A tryptophan on a helix of the flagellar protein FliT from Paucidesulfovibrio marked the site studied here, with leucines and charged residues nearby. The binder was a nanobody of 122 residues.

Target sequence: MSSALELLEQATCTAQEEMRLLREGDLDGAAELARRREFLVAESWRLRDESVEKRMLEALQRLQDLHQGIVGEARRQREDVRQELQQLQGKRKRSVAYGSQRRHPGAGMPRFVNRMG

Starting nanobody: QVQLQESGGGLVQAGGSLRLSCAASGTIFSPAFSGWYRQAPGKERELVASISDRGSTNYADSVKGRFTISRDNAKNTVYLQMNSLKPEDTAVYYCAVLSFRGGAGLGFLLYWGQGTQVTVSS

Co-folded model of the target and the binder:
Amino acid sequence: MSSALELLEQATCTAQEEMRLLREGDLDGAAELARRREFLVAESWRLRDESVEKRMLEALQRLQDLHQGIVGEARRQREDVRQELQQLQGKRKRSVAYGSQRRHPGAGMPRFVNRMG
Amino acid sequence: QVQLQESGGGLVQAGGSLRLSCAASGTIFSPAFSGWYRQAPGKERELVASISDRGSTNYADSVKGRFTISRDNAKNTVYLQMNSLKPEDTAVYYCAVLSFRGGAGLGFLLYWGQGTQVTVSS
């Protein structure tokens, strides 16, 4: 098995572990694995061998599919944190007796912050 | 949301020619790889032809000398000229493009088209 294909298999295993850490709420651990996964992918392409090109593209497709799940789970975890913060902010807003305007979530939903960038 | 659209497939008699086109609905920045794959019923998808960002080409042995891949970067389109078609070339043909620009969080974007049917009758 070529070095490039081995690196992609390692990236896939890393992505599966990343998902497990996200489901456990270990966001820092998941972010560290995401950086490792990105490195493994970049290195695999640098070392690519034309004889395994088809298998590399199949592995990249699998990884892209896993990543869609990872993004969904990360979004779910971020939403959980946002709701907890709203509960705390609601308690503080009750103690600040503004007399005119009900609060407005004018900024919209918080964006997911990609710690790898 | 860039998507790839294949066109140019259809029914053709053996010995005939078809030209497949693969156009992106938006900009794919700096494609590192563009390729055509095909899948016949009951068979695994196989690489037919590929072209790199430097113009290096690769062909399956079964199509060498009959098929030619090319790329028009200005139009963001990949072509497959298929000559001397045989019934064995009957398959759904898929375009694939890989870019290492974009894909935040993942580091790459791999695009596949939906496929175009090529049927070669004897």

Every structure was a computed model, and whether a change strengthened, weakened or preserved binding was likewise calculated, not measured. Residues were numbered sequentially along each chain, not by an antibody scheme.

In the starting model, the binder's A32, F33, L98 and F100 gathered around that tryptophan, target W45. Its CDR3 residues L106, F108 and L110 lay along the target helix running through L57 to H67. Each candidate was built on the best design so far, the incumbent, and compared with it.

## Candidate 1: L98->F and G105->L

Following L98->F and G105->L, the complex showed greatly impaired predicted binding. In the incumbent's CDR3, L98 rested against target W45 and L60, and the backbone of G105 hydrogen-bonded to target R37. Both changes added bulk, but no reliable pose emerged and neither could be singled out. Both were dropped.

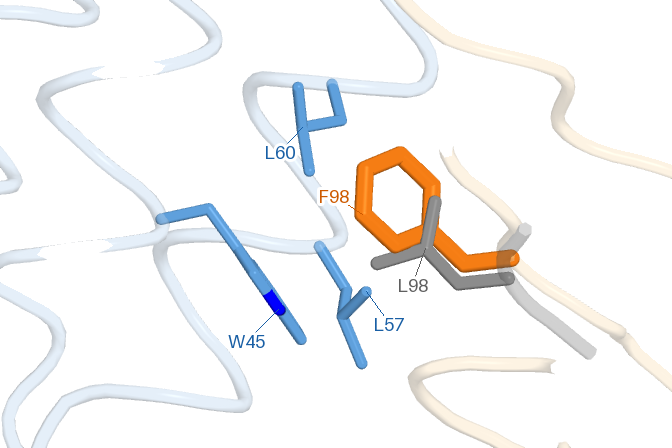
L98->F beside target W45, L57 and L60, with the old side chain gray, the new one orange and target residues blue. Each close-up shows one of several predicted models, with close polar atoms joined by dashes; only those that persist from model to model count as bonds in the text.

## Candidate 2: S56->Q and F100->Y

For this binder, S56->Q with F100->Y was predicted to hinder binding severely. S56 in CDR2 had only grazed target E50, while F100 in CDR3 had leaned on target W45. A hydroxyl might have been awkward in that nonpolar contact, but the pose was uncertain and the glutamine could also have been responsible. The incumbent stayed.

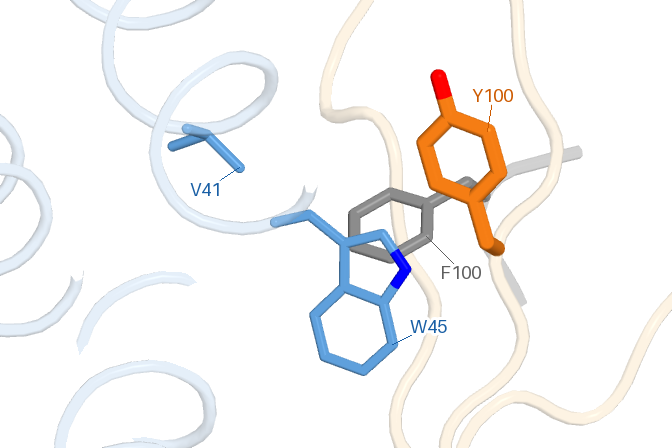
F100->Y with target V41 and W45.

## Candidate 3: F108->R

Applied to this binder, F108->R was predicted to be highly detrimental. The CDR3 phenylalanine had nestled among target V41, L60, L63 and Q64. The arginine variant could not be placed with confidence, plausibly because a charge suited this largely hydrophobic patch poorly. F108 was retained.

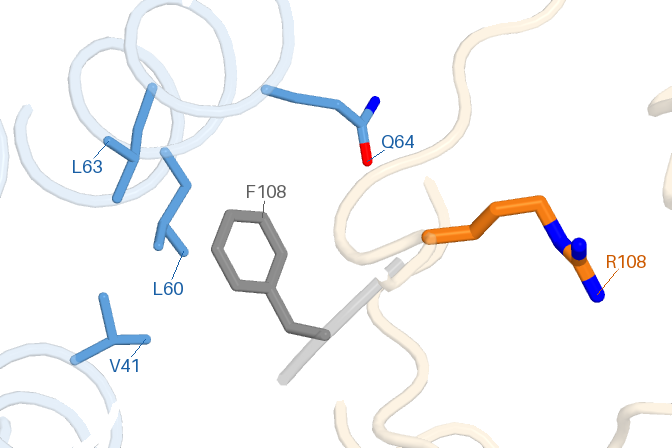
F108->R, laid onto the earlier design's pose, with target V41, L60, L63 and Q64.

## Candidate 4: G107->Y

For binding to the target, G107->Y was computed to be harmful. This CDR3 glycine had made no consistent contact, and the tyrosine merely brushed target E38. The pose shifted, and binder L106 lost its contact with target Q64. The loop may have needed glycine's small size or flexibility, and the change was discarded.

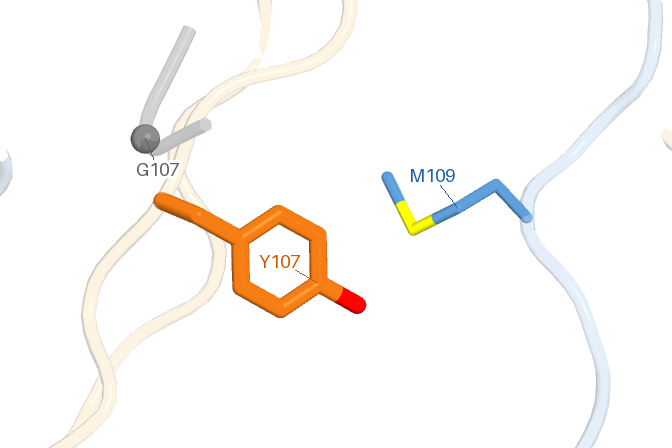
G107->Y with target M109.

## Candidate 5: G105->N and L106->Y

As a result of G105->N and L106->Y, predicted affinity decreased. Binder G105 had provided the backbone hydrogen bond to target R37, and L106 had lain against target L63, Q64 and H67. With no dependable model of the new complex, the cause remained open. Neither change was kept.

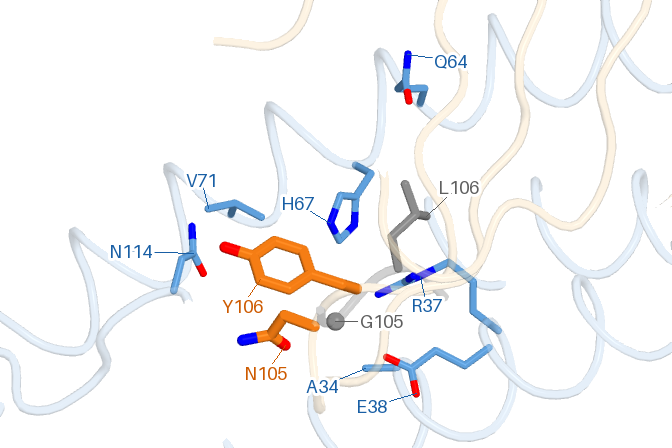
G105->N and L106->Y with target residues including R37, E38, Q64 and H67.

## Candidate 6: S56->D

Following S56->D, the complex showed essentially unchanged predicted binding. The binder's serine had been at the edge of the interface, just reaching target E50, and the aspartate made no lasting contact. So peripheral a position apparently tolerated the negative charge. The incumbent remained.

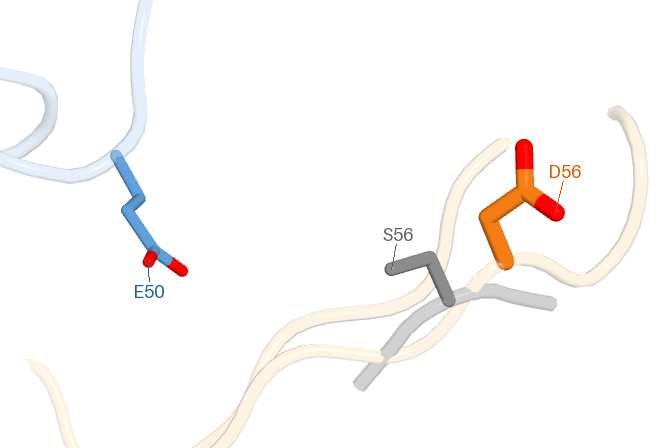
S56->D with target E50.

## Candidate 7: S52->Y

For this binder, S52->Y was predicted to help binding greatly. The CDR2 serine had made no stable contact with FliT. Tyrosine reached target W45, R48, E50 and E53 and hydrogen-bonded to E53, while binder N58 gained its own hydrogen bond to that glutamate.

The ring probably filled unused space beside the tryptophan, with its hydroxyl well suited to a carboxylate. This candidate became the incumbent.

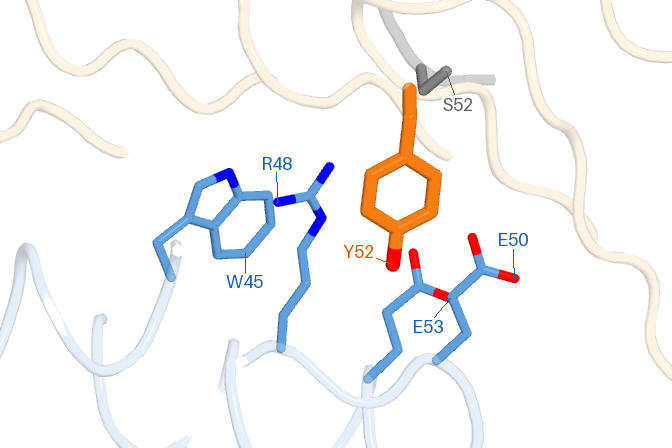
S52->Y with target W45, R48, E50 and E53.

## Candidate 8: G107->H and L109->H

Applied to this binder, G107->H with L109->H was predicted to be detrimental. In the new incumbent, the G107 backbone hydrogen-bonded to target E38; histidine rested against E38 instead. Binder position 109 skimmed target Q64 before and after.

Binder G105 also lost its bond to target R37, and L106 its contact with Q64. The latter echoed G107->Y and suggested that bulk at 107 disturbed the loop, although the two changes were not separated. Both were set aside.

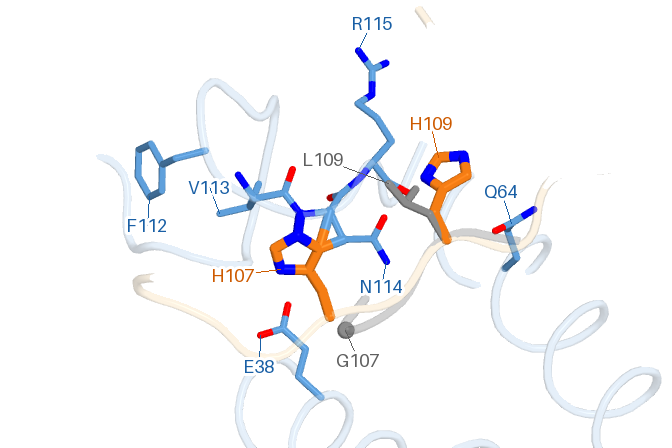
G107->H and L109->H, with the old binder laid onto the new pose, near target residues including E38 and Q64.

## Candidate 9: L109->N

For binding to the target, L109->N was harmful in the prediction. Asparagine, like leucine, made only glancing contact with target Q64. The losses came elsewhere: binder F33 from target E53, binder Y37 from target L57, and the salt bridge between binder E44 and target K54. The local contacts did not explain this, and the incumbent stood.

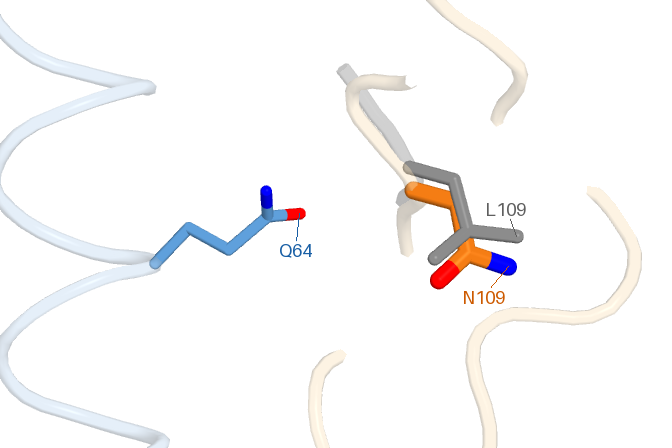
L109->N with target Q64.

## Candidate 10: G103->L

As a result of G103->L, predicted affinity fell sharply. The CDR3 glycine had lightly touched target E38, and leucine added only a faint contact with H67. Meanwhile, binder L110 lost its packing against target L60. The larger residue may have reshaped the loop at the expense of that hydrophobic contact. G103 stayed.

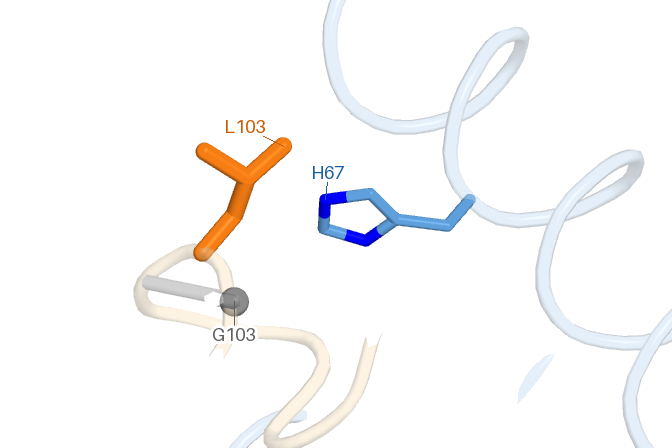
G103->L with target H67.

## Candidate 11: L98->F

Following L98->F alone, the complex showed severely impaired predicted binding. Binder L98 had sat against target W45 and L60, whereas the phenylalanine variant yielded no trustworthy pose. This change was therefore damaging without G105->L, perhaps because a rigid ring fitted the space poorly. It was rejected.

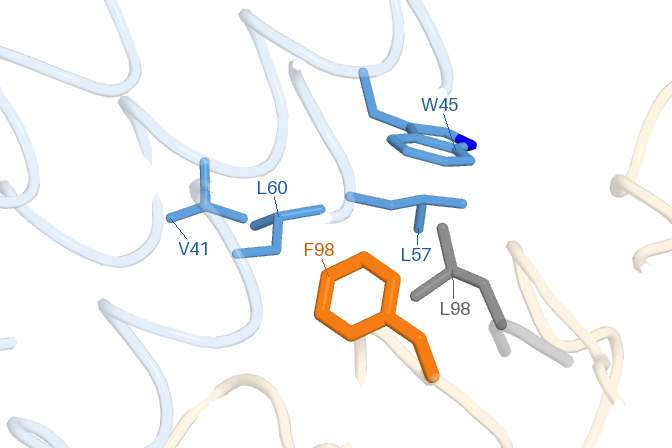
L98->F with target V41, W45, L57 and L60.

## Candidate 12: D53->G and L98->M

For this binder, D53->G with L98->M was predicted to hinder binding strongly. Glycine gave up the marginal contact of binder D53, in CDR2, with target R48. Methionine at 98 still met target W45 but no longer L60. Leucine's branched shape may have mattered, though the lost aspartate could have contributed. Neither change was carried forward.

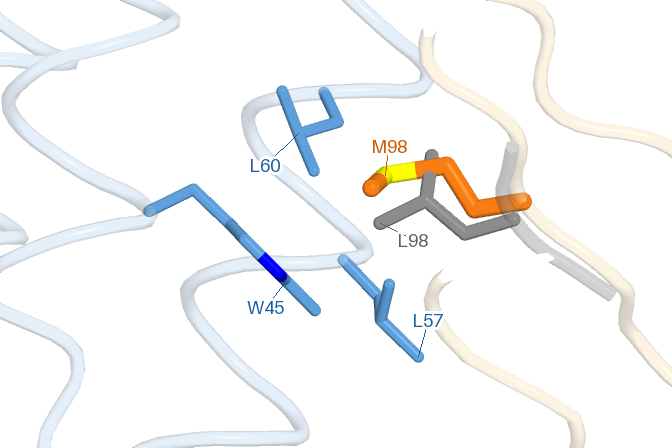
L98->M with target W45, L57 and L60.

## Candidate 13: F108->T

Applied to this binder, F108->T was predicted to be very detrimental. Small, polar threonine replaced the ring that had covered target V41, L60, L63 and Q64, and the binder's placement became uncertain. Since threonine is neutral, charge alone seemed not to explain this position's sensitivity. The incumbent was unchanged.

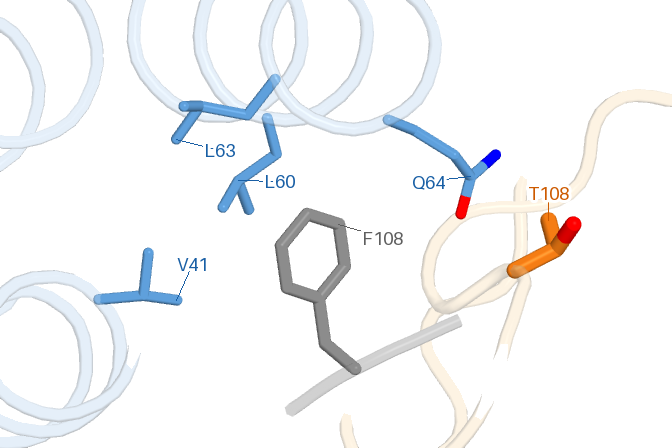
F108->T, laid onto the earlier design's pose, with target V41, L60, L63 and Q64.

## Candidate 14: F108->V

For binding to the target, F108->V was computed to be very harmful. Valine kept the position hydrophobic, yet again no convincing pose was found. Taken with arginine and threonine, this suggested that the patch around target V41, L60 and L63 needed a side chain both large and nonpolar. F108 remained.

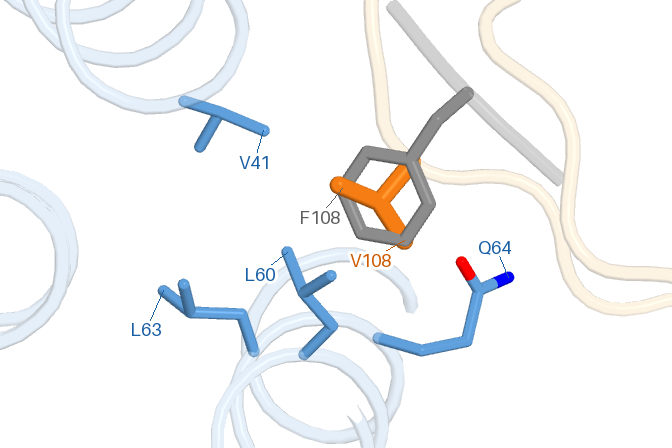
F108->V with target V41, L60, L63 and Q64.

## Candidate 15: L98->F and G103->P

As a result of L98->F and G103->P, predicted affinity decreased steeply. The incumbent's contacts, L98 with target W45 and L60 and G103 faintly with E38, could not be followed in the unreliable new model. L98->F alone had already produced a large predicted loss, so proline's effect was unknown. The pair was dropped.

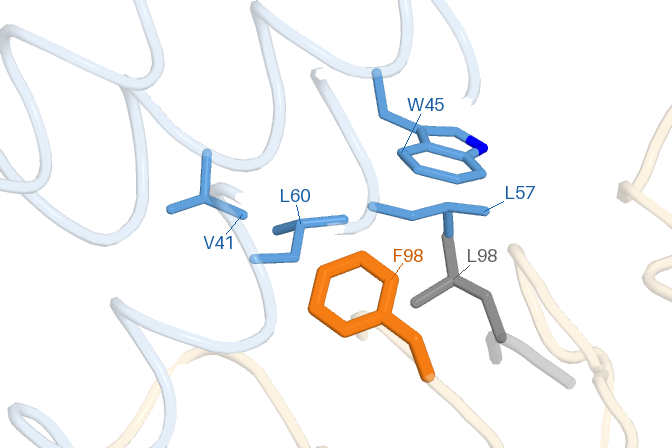
L98->F with target V41, W45, L57 and L60.

## Candidate 16: F33->Y and L109->N

Following F33->Y and L109->N, the complex showed improved predicted binding. In CDR1, tyrosine preserved the phenylalanine's packing against target W45, E53 and L57 and added a hydrogen bond to E53. Binder position 109 still only grazed target Q64.

Because L109->N alone had lowered predicted binding on the same incumbent, the new hydroxyl was the likelier source of the gain, although F33->Y was never tried alone. Both changes entered the new incumbent.

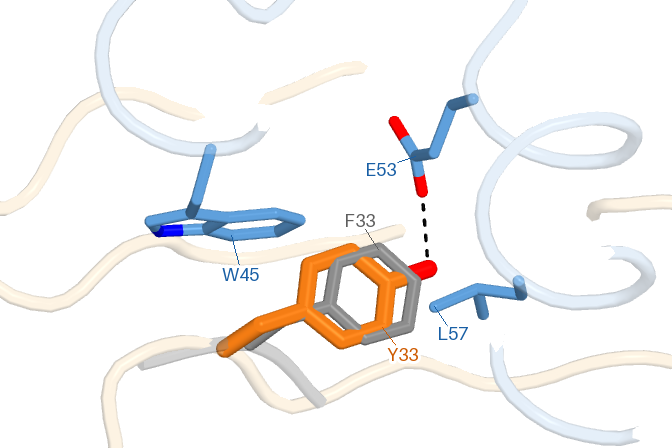
F33->Y with target W45, E53 and L57.

## Candidate 17: S30->N and A104->S

For this binder, S30->N with A104->S was predicted to be roughly binding-neutral. Position 30 in CDR1 had no persistent target contact with either residue, and position 104 in CDR3 just brushed target H67 in both forms. These modest changes at the margin appeared to matter little and were not adopted.

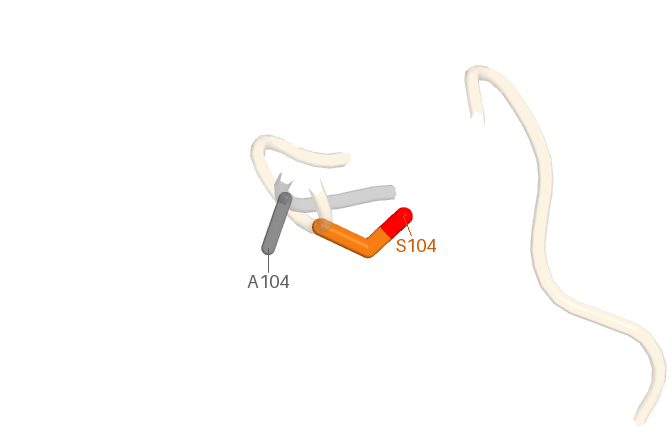
A104->S, with no target residue close enough to be drawn.

## Candidate 18: L98->F

Applied to the updated binder, L98->F was predicted to be strongly detrimental. This time phenylalanine was modelled against target W45 and L60, as leucine had been. Binder Y52 gained packing with target E53, and binder F100 with target A42. However, the framework residues Y37 and L47 lost contact with target K54 and E53, respectively. The larger ring may have tilted the binder away from its framework contacts. L98 was kept.

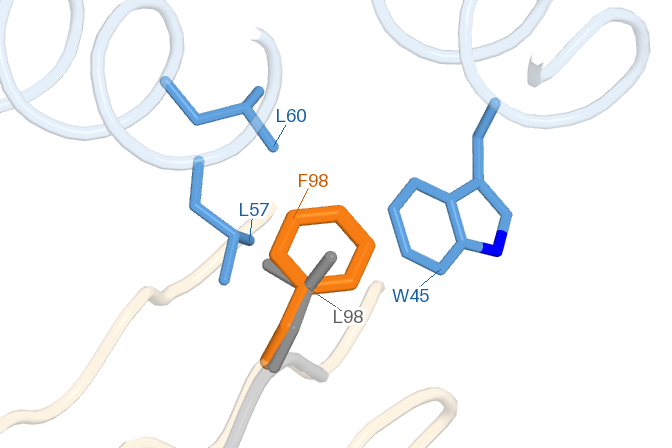
L98->F with target W45, L57 and L60.

## The resulting design

The best design overall was candidate 16, which carried F33->Y, S52->Y and L109->N. Its interface was modelled with confidence, and its predicted binding was far better than that of the starting nanobody.

Final nanobody: QVQLQESGGGLVQAGGSLRLSCAASGTIFSPAYSGWYRQAPGKERELVASIYDRGSTNYADSVKGRFTISRDNAKNTVYLQMNSLKPEDTAVYYCAVLSFRGGAGLGFNLYWGQGTQVTVSS

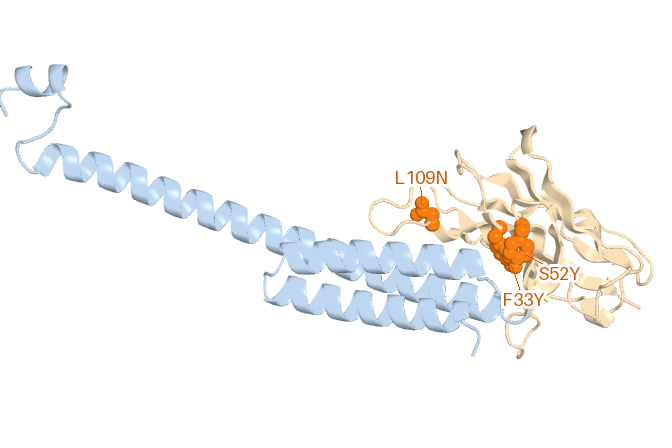
The whole final complex, with the target pale blue, the binder pale orange and the side chains that differ from the start as orange spheres.

## What the target wanted

The predictions favored surrounding target W45 with aromatic and aliphatic side chains, supplied by binder A32, Y33, Y52, L98 and F100. Nearby target E53 accepted hydrogen bonds from binder Y33, S50, Y52 and N58. Tyrosine suited positions 33 and 52, apparently because it could serve both the tryptophan and the glutamate.

Along the target's hydrophobic surface, the predictions favored leucine at binder position 98 and a large nonpolar ring at 108. Binder L106 and L110 extended the packing, while the backbones of G105 and L110 bonded to target R37 and Q64. The framework also took part, with Y37, E44 and R45 engaging target K54, and W112 bonding to target Q61.

The predictions disfavored phenylalanine at 98, small or charged residues at 108, and bulky replacements for the CDR3 glycines at 103 and 107. Replacing G105 also fared poorly, though only in paired changes. Asparagine at 109 showed no benefit by itself, and the changes to peripheral positions 30 and 104, like aspartate at 56, left predicted binding about where it was.